Q: The target is the molybdopterin synthase sulfur carrier subunit from a Schekmanbacteria bacterium: MTLKILYFAAIREKLGKKSEEITAREGETVGDLMKRLSEKYEIVAQMEKTLMVAVNKEYRDNSYLLKDGDEVALIPPVSGGQ

The starting nanobody, numbered sequentially, is: QVQLQESGGGTVQPGGSLKLSCSAAPEPGYFVYYMGWFRQAPGQEREFVAGIYLANGSAYYADSVKGRFTISRDNAMNAVYLQMNSVKAEDTAVYYCAAEFMYPSGRRVDISDYWGQGTQVTVSS

This is the structural model for those sequences.
């Protein structure tokens, strides 16, 4: 299946790309995807614990099962303090 | 509707200083969480210059400007500034302000990026 990954803020700038299409296997979760991206990109690994993920514009946790054509946004922290 | 307004461009001598400003006028409900500056010289691709997270002030710089340019924020004014010091001829470009805005609605989240119209910076000897 094919996913579209969206990058924002410092991740987008560090990678030099705003989006990427990747191939994923059946049964891959958000958590699995984040592990693969962290292995591929140092900036994602550095921010993994603080990144939020939205799939098709809705926040999802690591257990969410990805589907063909899903749009996965890696959202950096939007509030550092309250 | 979100608008970005840039100011501060102009002509500066090599080694001089210039300060760019950008303010955002978001519609109600929008979060501005990351703002930055990009530049484009004639015949070149647009390149990242500096960016800042508005919540915590964390700033990021392109290697070509690190140590010479400083990005800062004023959250009360929804504004960011680019202080350009020790400018060089290669800093000549149109400088664009950019912002990433979050629009949450319940559990939904939408992120959009907006660009200003650009302001010319010319470094002339």

A: All structures and shifts in binding discussed here are computed predictions, unconfirmed by measurement.

Q: Does the first round's change, R107E, hurt binding?

A: Yes, it is predicted to, so the starting design remains the parent. This reverses a charge in CDR3, but neither version has a reliable pose to explain the loss.

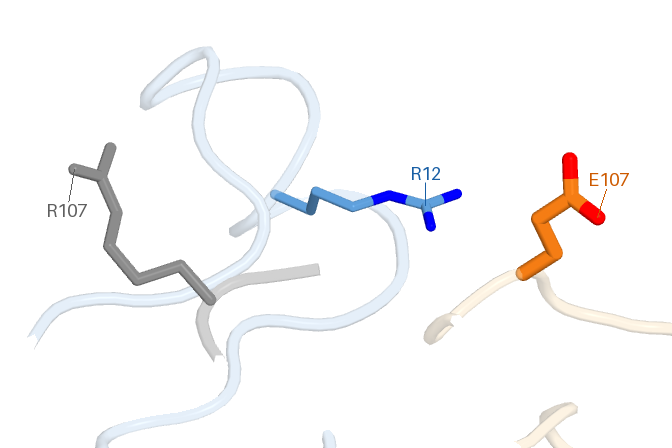
R107E near target Arg12, with the old binder laid onto the new pose (old side chain gray, new orange, target residues blue). The close-ups each come from a single predicted structure, whose polar contacts are dashed; the description keeps to bonds found in a majority of the models.

Q: Would Y53I/R108Y lose grip on the target?

A: No, its predicted grip tightens, and it becomes the parent. A defined pose emerges, with CDR2's Ile53 against target Ala9 and CDR3's Tyr108 against target Lys57. Either change could be responsible.

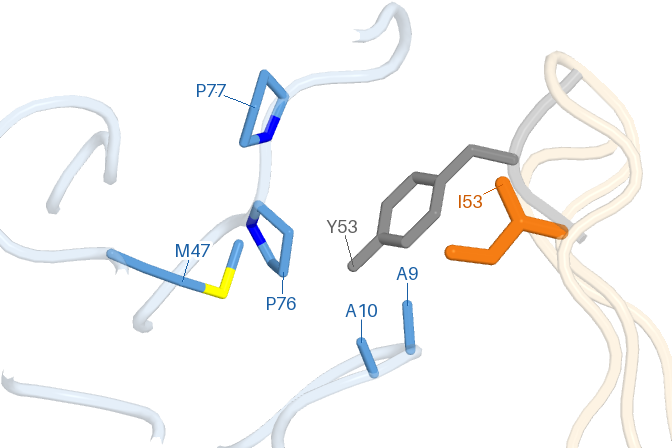
Y53I with target Ala9, Ala10 and Pro76.

Q: I need something at least as good as the parent. Does E100M/Y108F qualify?

A: No, it falls far short in the prediction. Binder Glu100 touches target Phe8, hydrogen-bonds to the Ala9 backbone and forms a salt bridge with Arg12. Methionine lacks that charge, which may explain why no dependable pose remains, though binder Tyr108 also loses its hydroxyl.

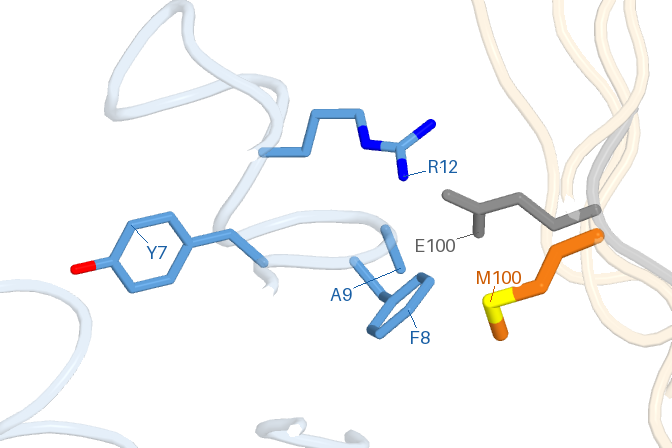
E100M with target Phe8, Ala9 and Arg12.

Q: If the parent acquires I53Q/Y108N, which way does binding move?

A: Sharply downward, the prediction says. Polar amides replace the side chains resting on target Ala9 and Lys57, and the pose becomes uncertain, plausibly through lost nonpolar packing.

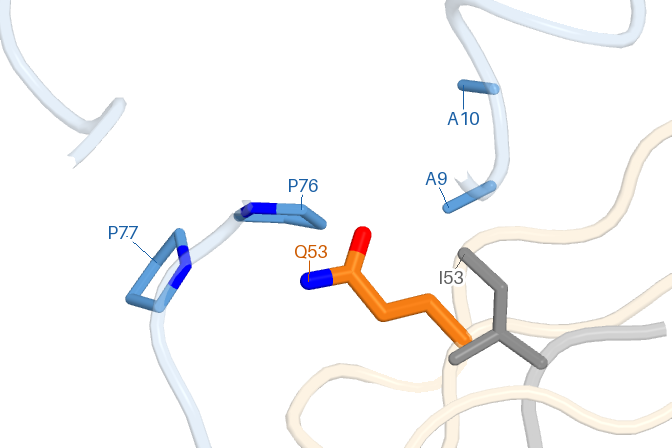
I53Q with target Ala9, Ala10 and Pro76.

Q: Does Y60Q/V109I hurt?

A: No, predicted binding is essentially unchanged, and the parent stays. Binder Gln60 still meets target Ala10. Binder Ile109, like valine, lies against target Tyr59 and Ile75 and keeps a backbone hydrogen bond with Lys57. Elsewhere, binder Phe31 leaves target Val78, and binder Arg107 loses its salt bridge to target Glu58.

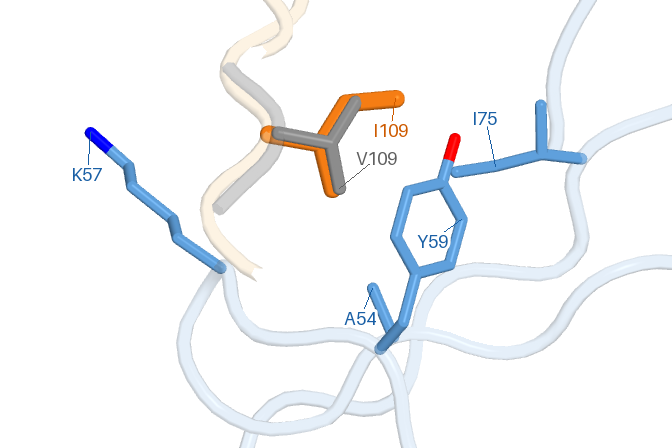
V109I with target Lys57, Tyr59 and Ile75.

Q: Would I53F/N56G loosen the grip?

A: No, the modelled grip tightens greatly, making this the new parent. Where isoleucine meets only target Ala9, binder Phe53 also reaches Ala10, Pro76, Ser79 and Gly80. A flat ring probably suits these compact residues. Binder Gly56, like the asparagine, only grazes the target, but may help the loop settle, so the credit cannot be divided. Binder Phe38 also gains contact with target Glu13, and binder Ser58 hydrogen-bonds to the backbone of target Ser79.

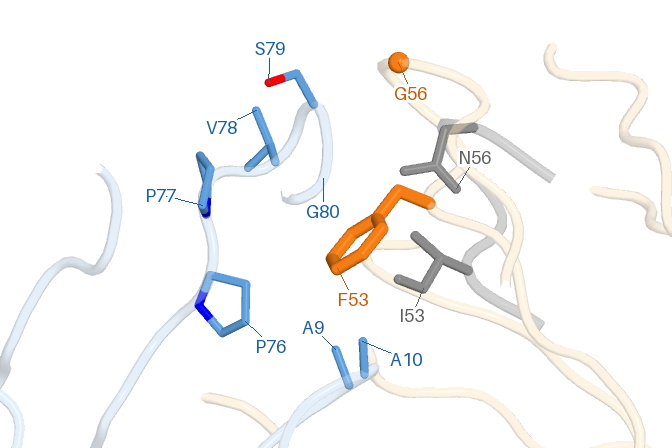
I53F/N56G with target Ala9, Ala10 and Pro76 through Gly80.

Q: Does F31Y/D113I at least match this parent?

A: No, it is predicted to fall short. Binder Tyr31 keeps the contact with target Val78, but binder position 113 trades a salt bridge with target Arg12 for packing against Phe8, probably a poor exchange. Binder Ser58 also loses its hydrogen bond.

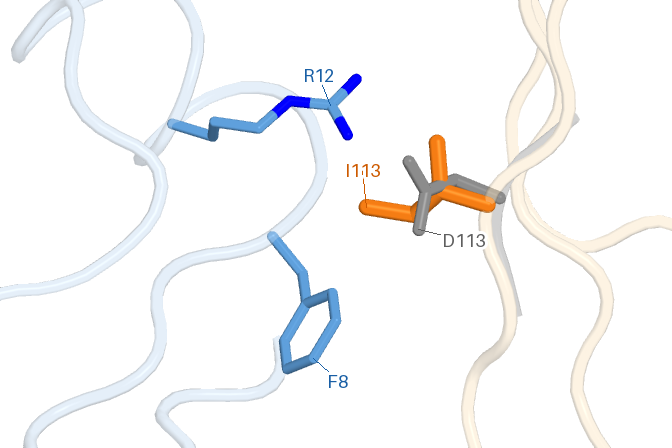
D113I with target Phe8 and Arg12.

Q: Where would I111F send binding?

A: Far downward, by prediction. Binder Ile111 nestles against target Phe8 and Ile75, and phenylalanine leaves no convincing pose. Both are hydrophobic, so the ring's size or shape is the likely problem.

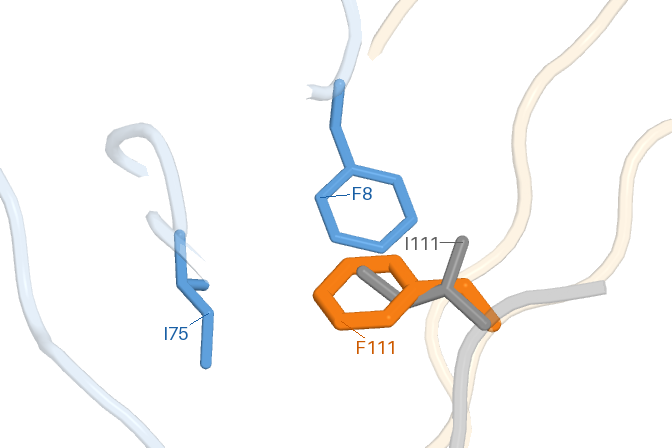
I111F with target Phe8 and Ile75.

Q: Is Y34E/F53Y harmful to binding?

A: Yes, the predicted harm is large, with no settled pose. Binder Tyr34 rests on target Ala9 and Glu13, so glutamate there may face repulsion. At binder position 53, a hydroxyl may crowd the ring's close fit. Their effects cannot be separated.

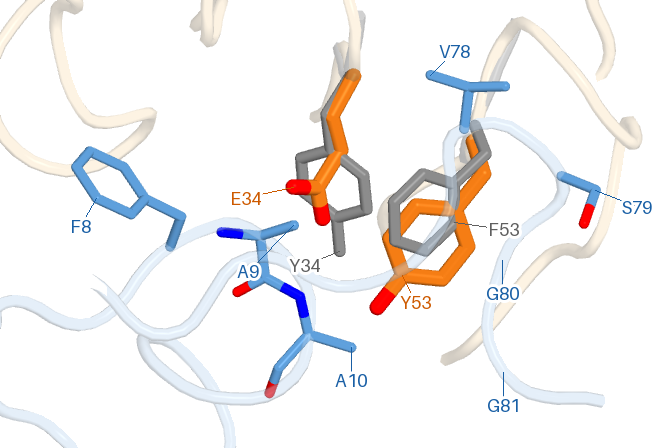
Y34E/F53Y laid onto the parent's pose, with target Ala9, Ala10, Ser79 and Gly80.

Q: Would a Y34F/Y60L variant lose its hold?

A: Yes, its computed hold weakens greatly, and its placement is unclear. The binder loses a hydroxyl from the ring against target Ala9 and Glu13, and an aromatic ring beside target Ala10. Either loss could matter.

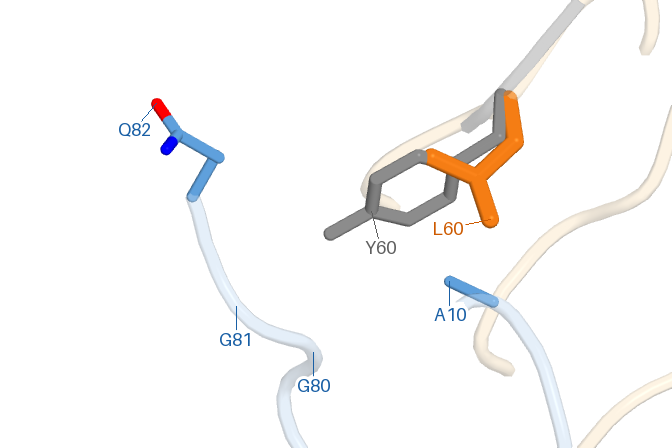
Y60L laid onto the parent's pose, with target Ala10, Gly80 and Gln82.

Q: Does F31R clear the bar the parent sets?

A: No, it is predicted to miss widely. Binder Arg31 still touches target Val78, but binder Tyr33 loses target Ala9 and its hydrogen bond to the Pro76 backbone, while binder Phe53 loses target Gly80. Binder Tyr34 and Tyr60 pick up target Ala10 and Lys14, respectively. A flexible, charged residue beside valine seems to unsettle the surrounding fit.

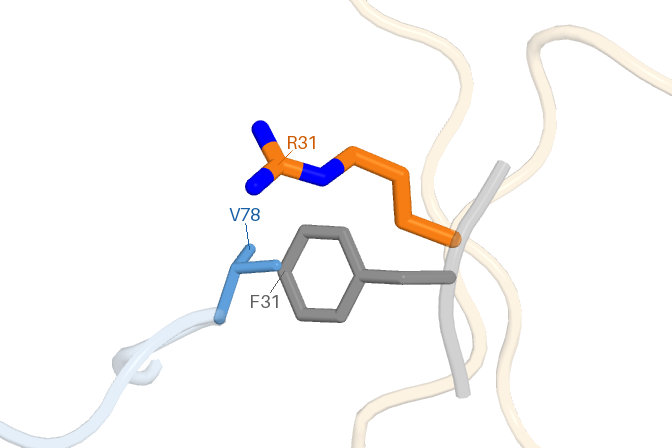
F31R with target Val78, the old binder laid onto the new pose.

Q: Which direction does binding take with F53L/G56S?

A: A steep drop is expected. Binder Leu53 keeps only target Pro76, suggesting that leucine cannot cover the ring's patch, and binder Ser56 makes no lasting contact. Binder Tyr33 loses target Ala9, and both it and binder Ser58 lose their hydrogen bonds. Binder Ala55 gains target Ser79, but binder Lys66 approaches the like-charged target Lys14.

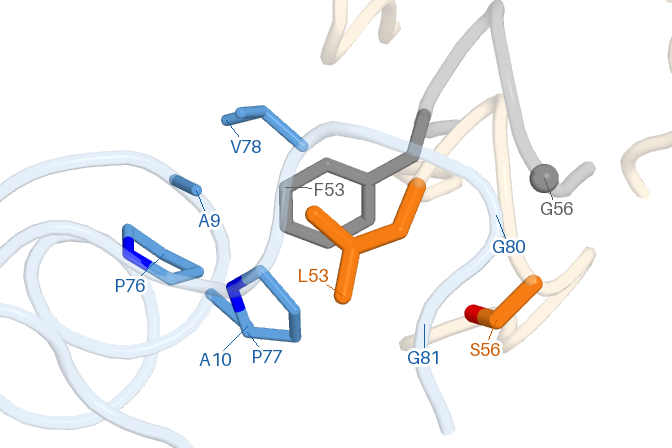
F53L/G56S with target Ala9, Pro76, Val78 and Gly80.

Q: Does Y60F hurt binding?

A: No, computed binding stays about level, and the parent is retained. Either ring sits against target Ala10, so this hydroxyl appears dispensable.

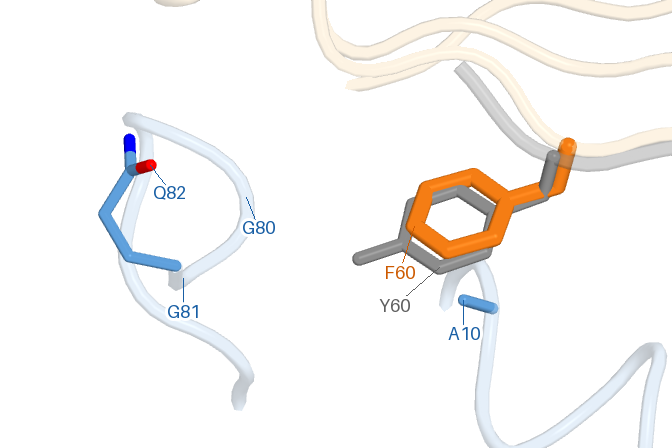
Y60F with target Ala10, Gly80 and Gln82.

Q: Would E100K weaken the grip?

A: Yes, severely in the prediction, leaving no trustworthy pose. Lysine puts a positive charge where binder Glu100 pairs with target Arg12 and accepts a hydrogen bond from the Ala9 backbone. This lone change suggests that the acid matters.

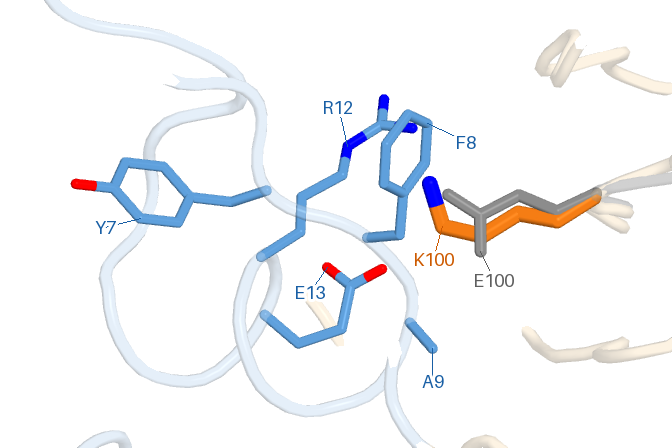
E100K laid onto the parent's pose, with target Phe8, Ala9 and Arg12.

Q: Is P104I at least as good as the parent?

A: Yes, it is predicted to surpass it and becomes the new parent. Binder Pro104 has no consistent target contact, Ile104 only brushes target Tyr59, and binder Ser58 loses its bond to target Ser79. These contacts do not explain the gain.

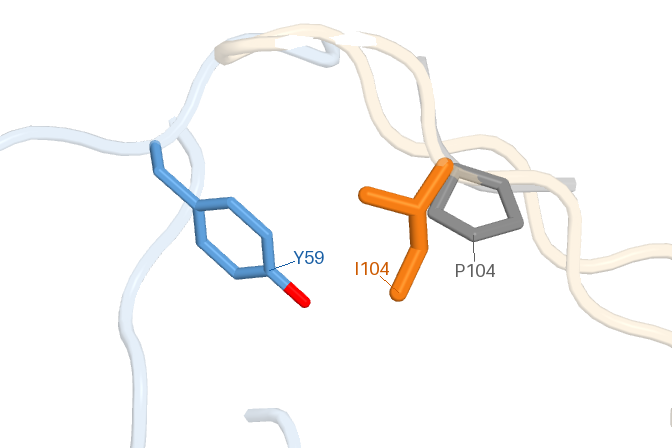
P104I with target Tyr59.

Q: Suppose the parent takes on F31L/Y33I. Where does binding go?

A: Far down, according to the prediction. Binder Leu31 only skims target Val78. Binder Ile33 keeps target Pro76 and Val78 but loses Ala9 and the hydrogen bond to Pro76. Binder Tyr34 and Phe53 lose target Glu13 and Gly80, respectively. Binder Ala55 shifts from target Val78 to Ser79, and binder Met102 gains target Ile75 and Val78, apparently too little to replace the aromatic contacts.

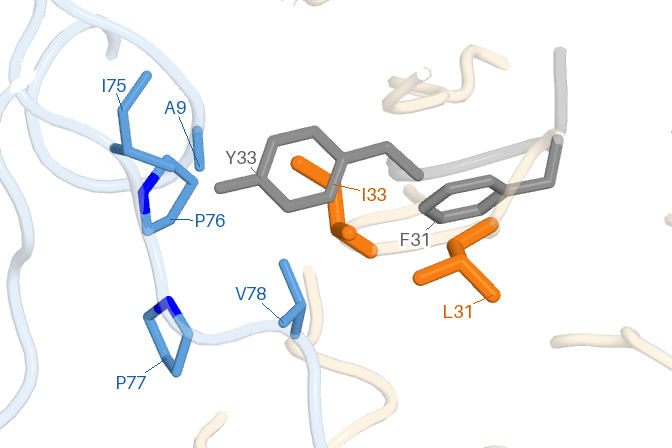
F31L/Y33I with target Ala9, Pro76 and Val78.

Q: Does G56N/Y108R damage binding?

A: Yes, heavily, as modelled. Binder Arg108 hardly reaches target Lys57 and Glu58, whereas tyrosine lies against that lysine without bringing a like charge. Binder Asn56 remains marginal to the interface. Binder Phe53 and Ala55 lose target Gly80 and Val78, respectively, though binder Met102 and Val109 gain target Val78 and Lys57. Either reversion could drive the decline.

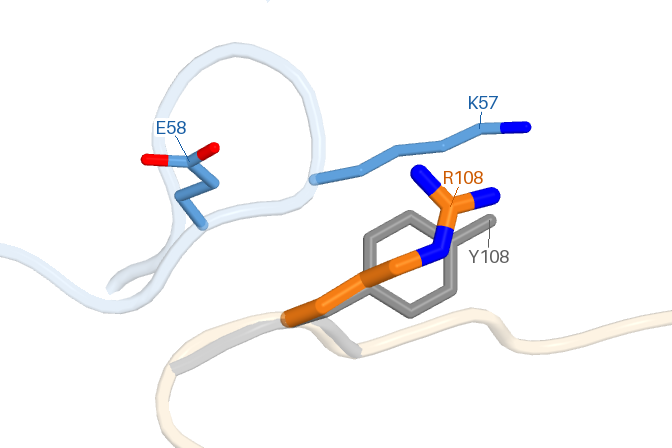
Y108R with target Lys57 and Glu58.

Q: Which design is best overall?

A: The one carrying Y53F/N56G/P104I/R108Y, which has a confidently modelled interface and is predicted to bind far better than the start: QVQLQESGGGTVQPGGSLKLSCSAAPEPGYFVYYMGWFRQAPGQEREFVAGIFLAGGSAYYADSVKGRFTISRDNAMNAVYLQMNSVKAEDTAVYYCAAEFMYISGRYVDISDYWGQGTQVTVSS

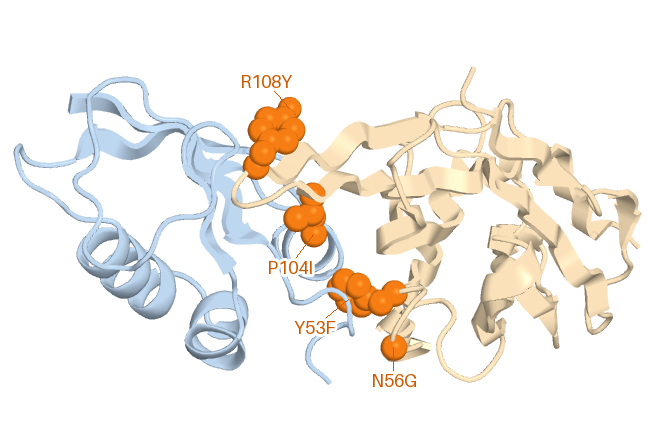
The final complex, with the target pale blue, the binder pale orange and side chains that differ from the start as orange spheres.

Q: What does this target want from a binder?

A: The predictions favor aromatic cover over target Ala9, Ala10 and the stretch from Pro76 to Gly80. Binder Phe31, Tyr33, Tyr34 and Phe53 supply it, with Gly56 alongside, while binder position 60 is more forgiving.

In CDR3, they favor acids facing the target's positive charges: binder Glu100 and Asp113 with target Arg12, and binder Asp110, which no round varies, with target Lys57. Binder Tyr108 rests on that same lysine, and the branched Val109 and Ile111 together cover target Phe8, Tyr59 and Ile75. Isoleucine is also preferred to proline at binder position 104.

They argue against a positive charge at binder position 31 or 100, glutamate at 107 and a bulky ring at 111. Less certainly, because those changes come in pairs, they also discourage replacing binder Tyr33, Tyr34, Phe53 or Tyr108.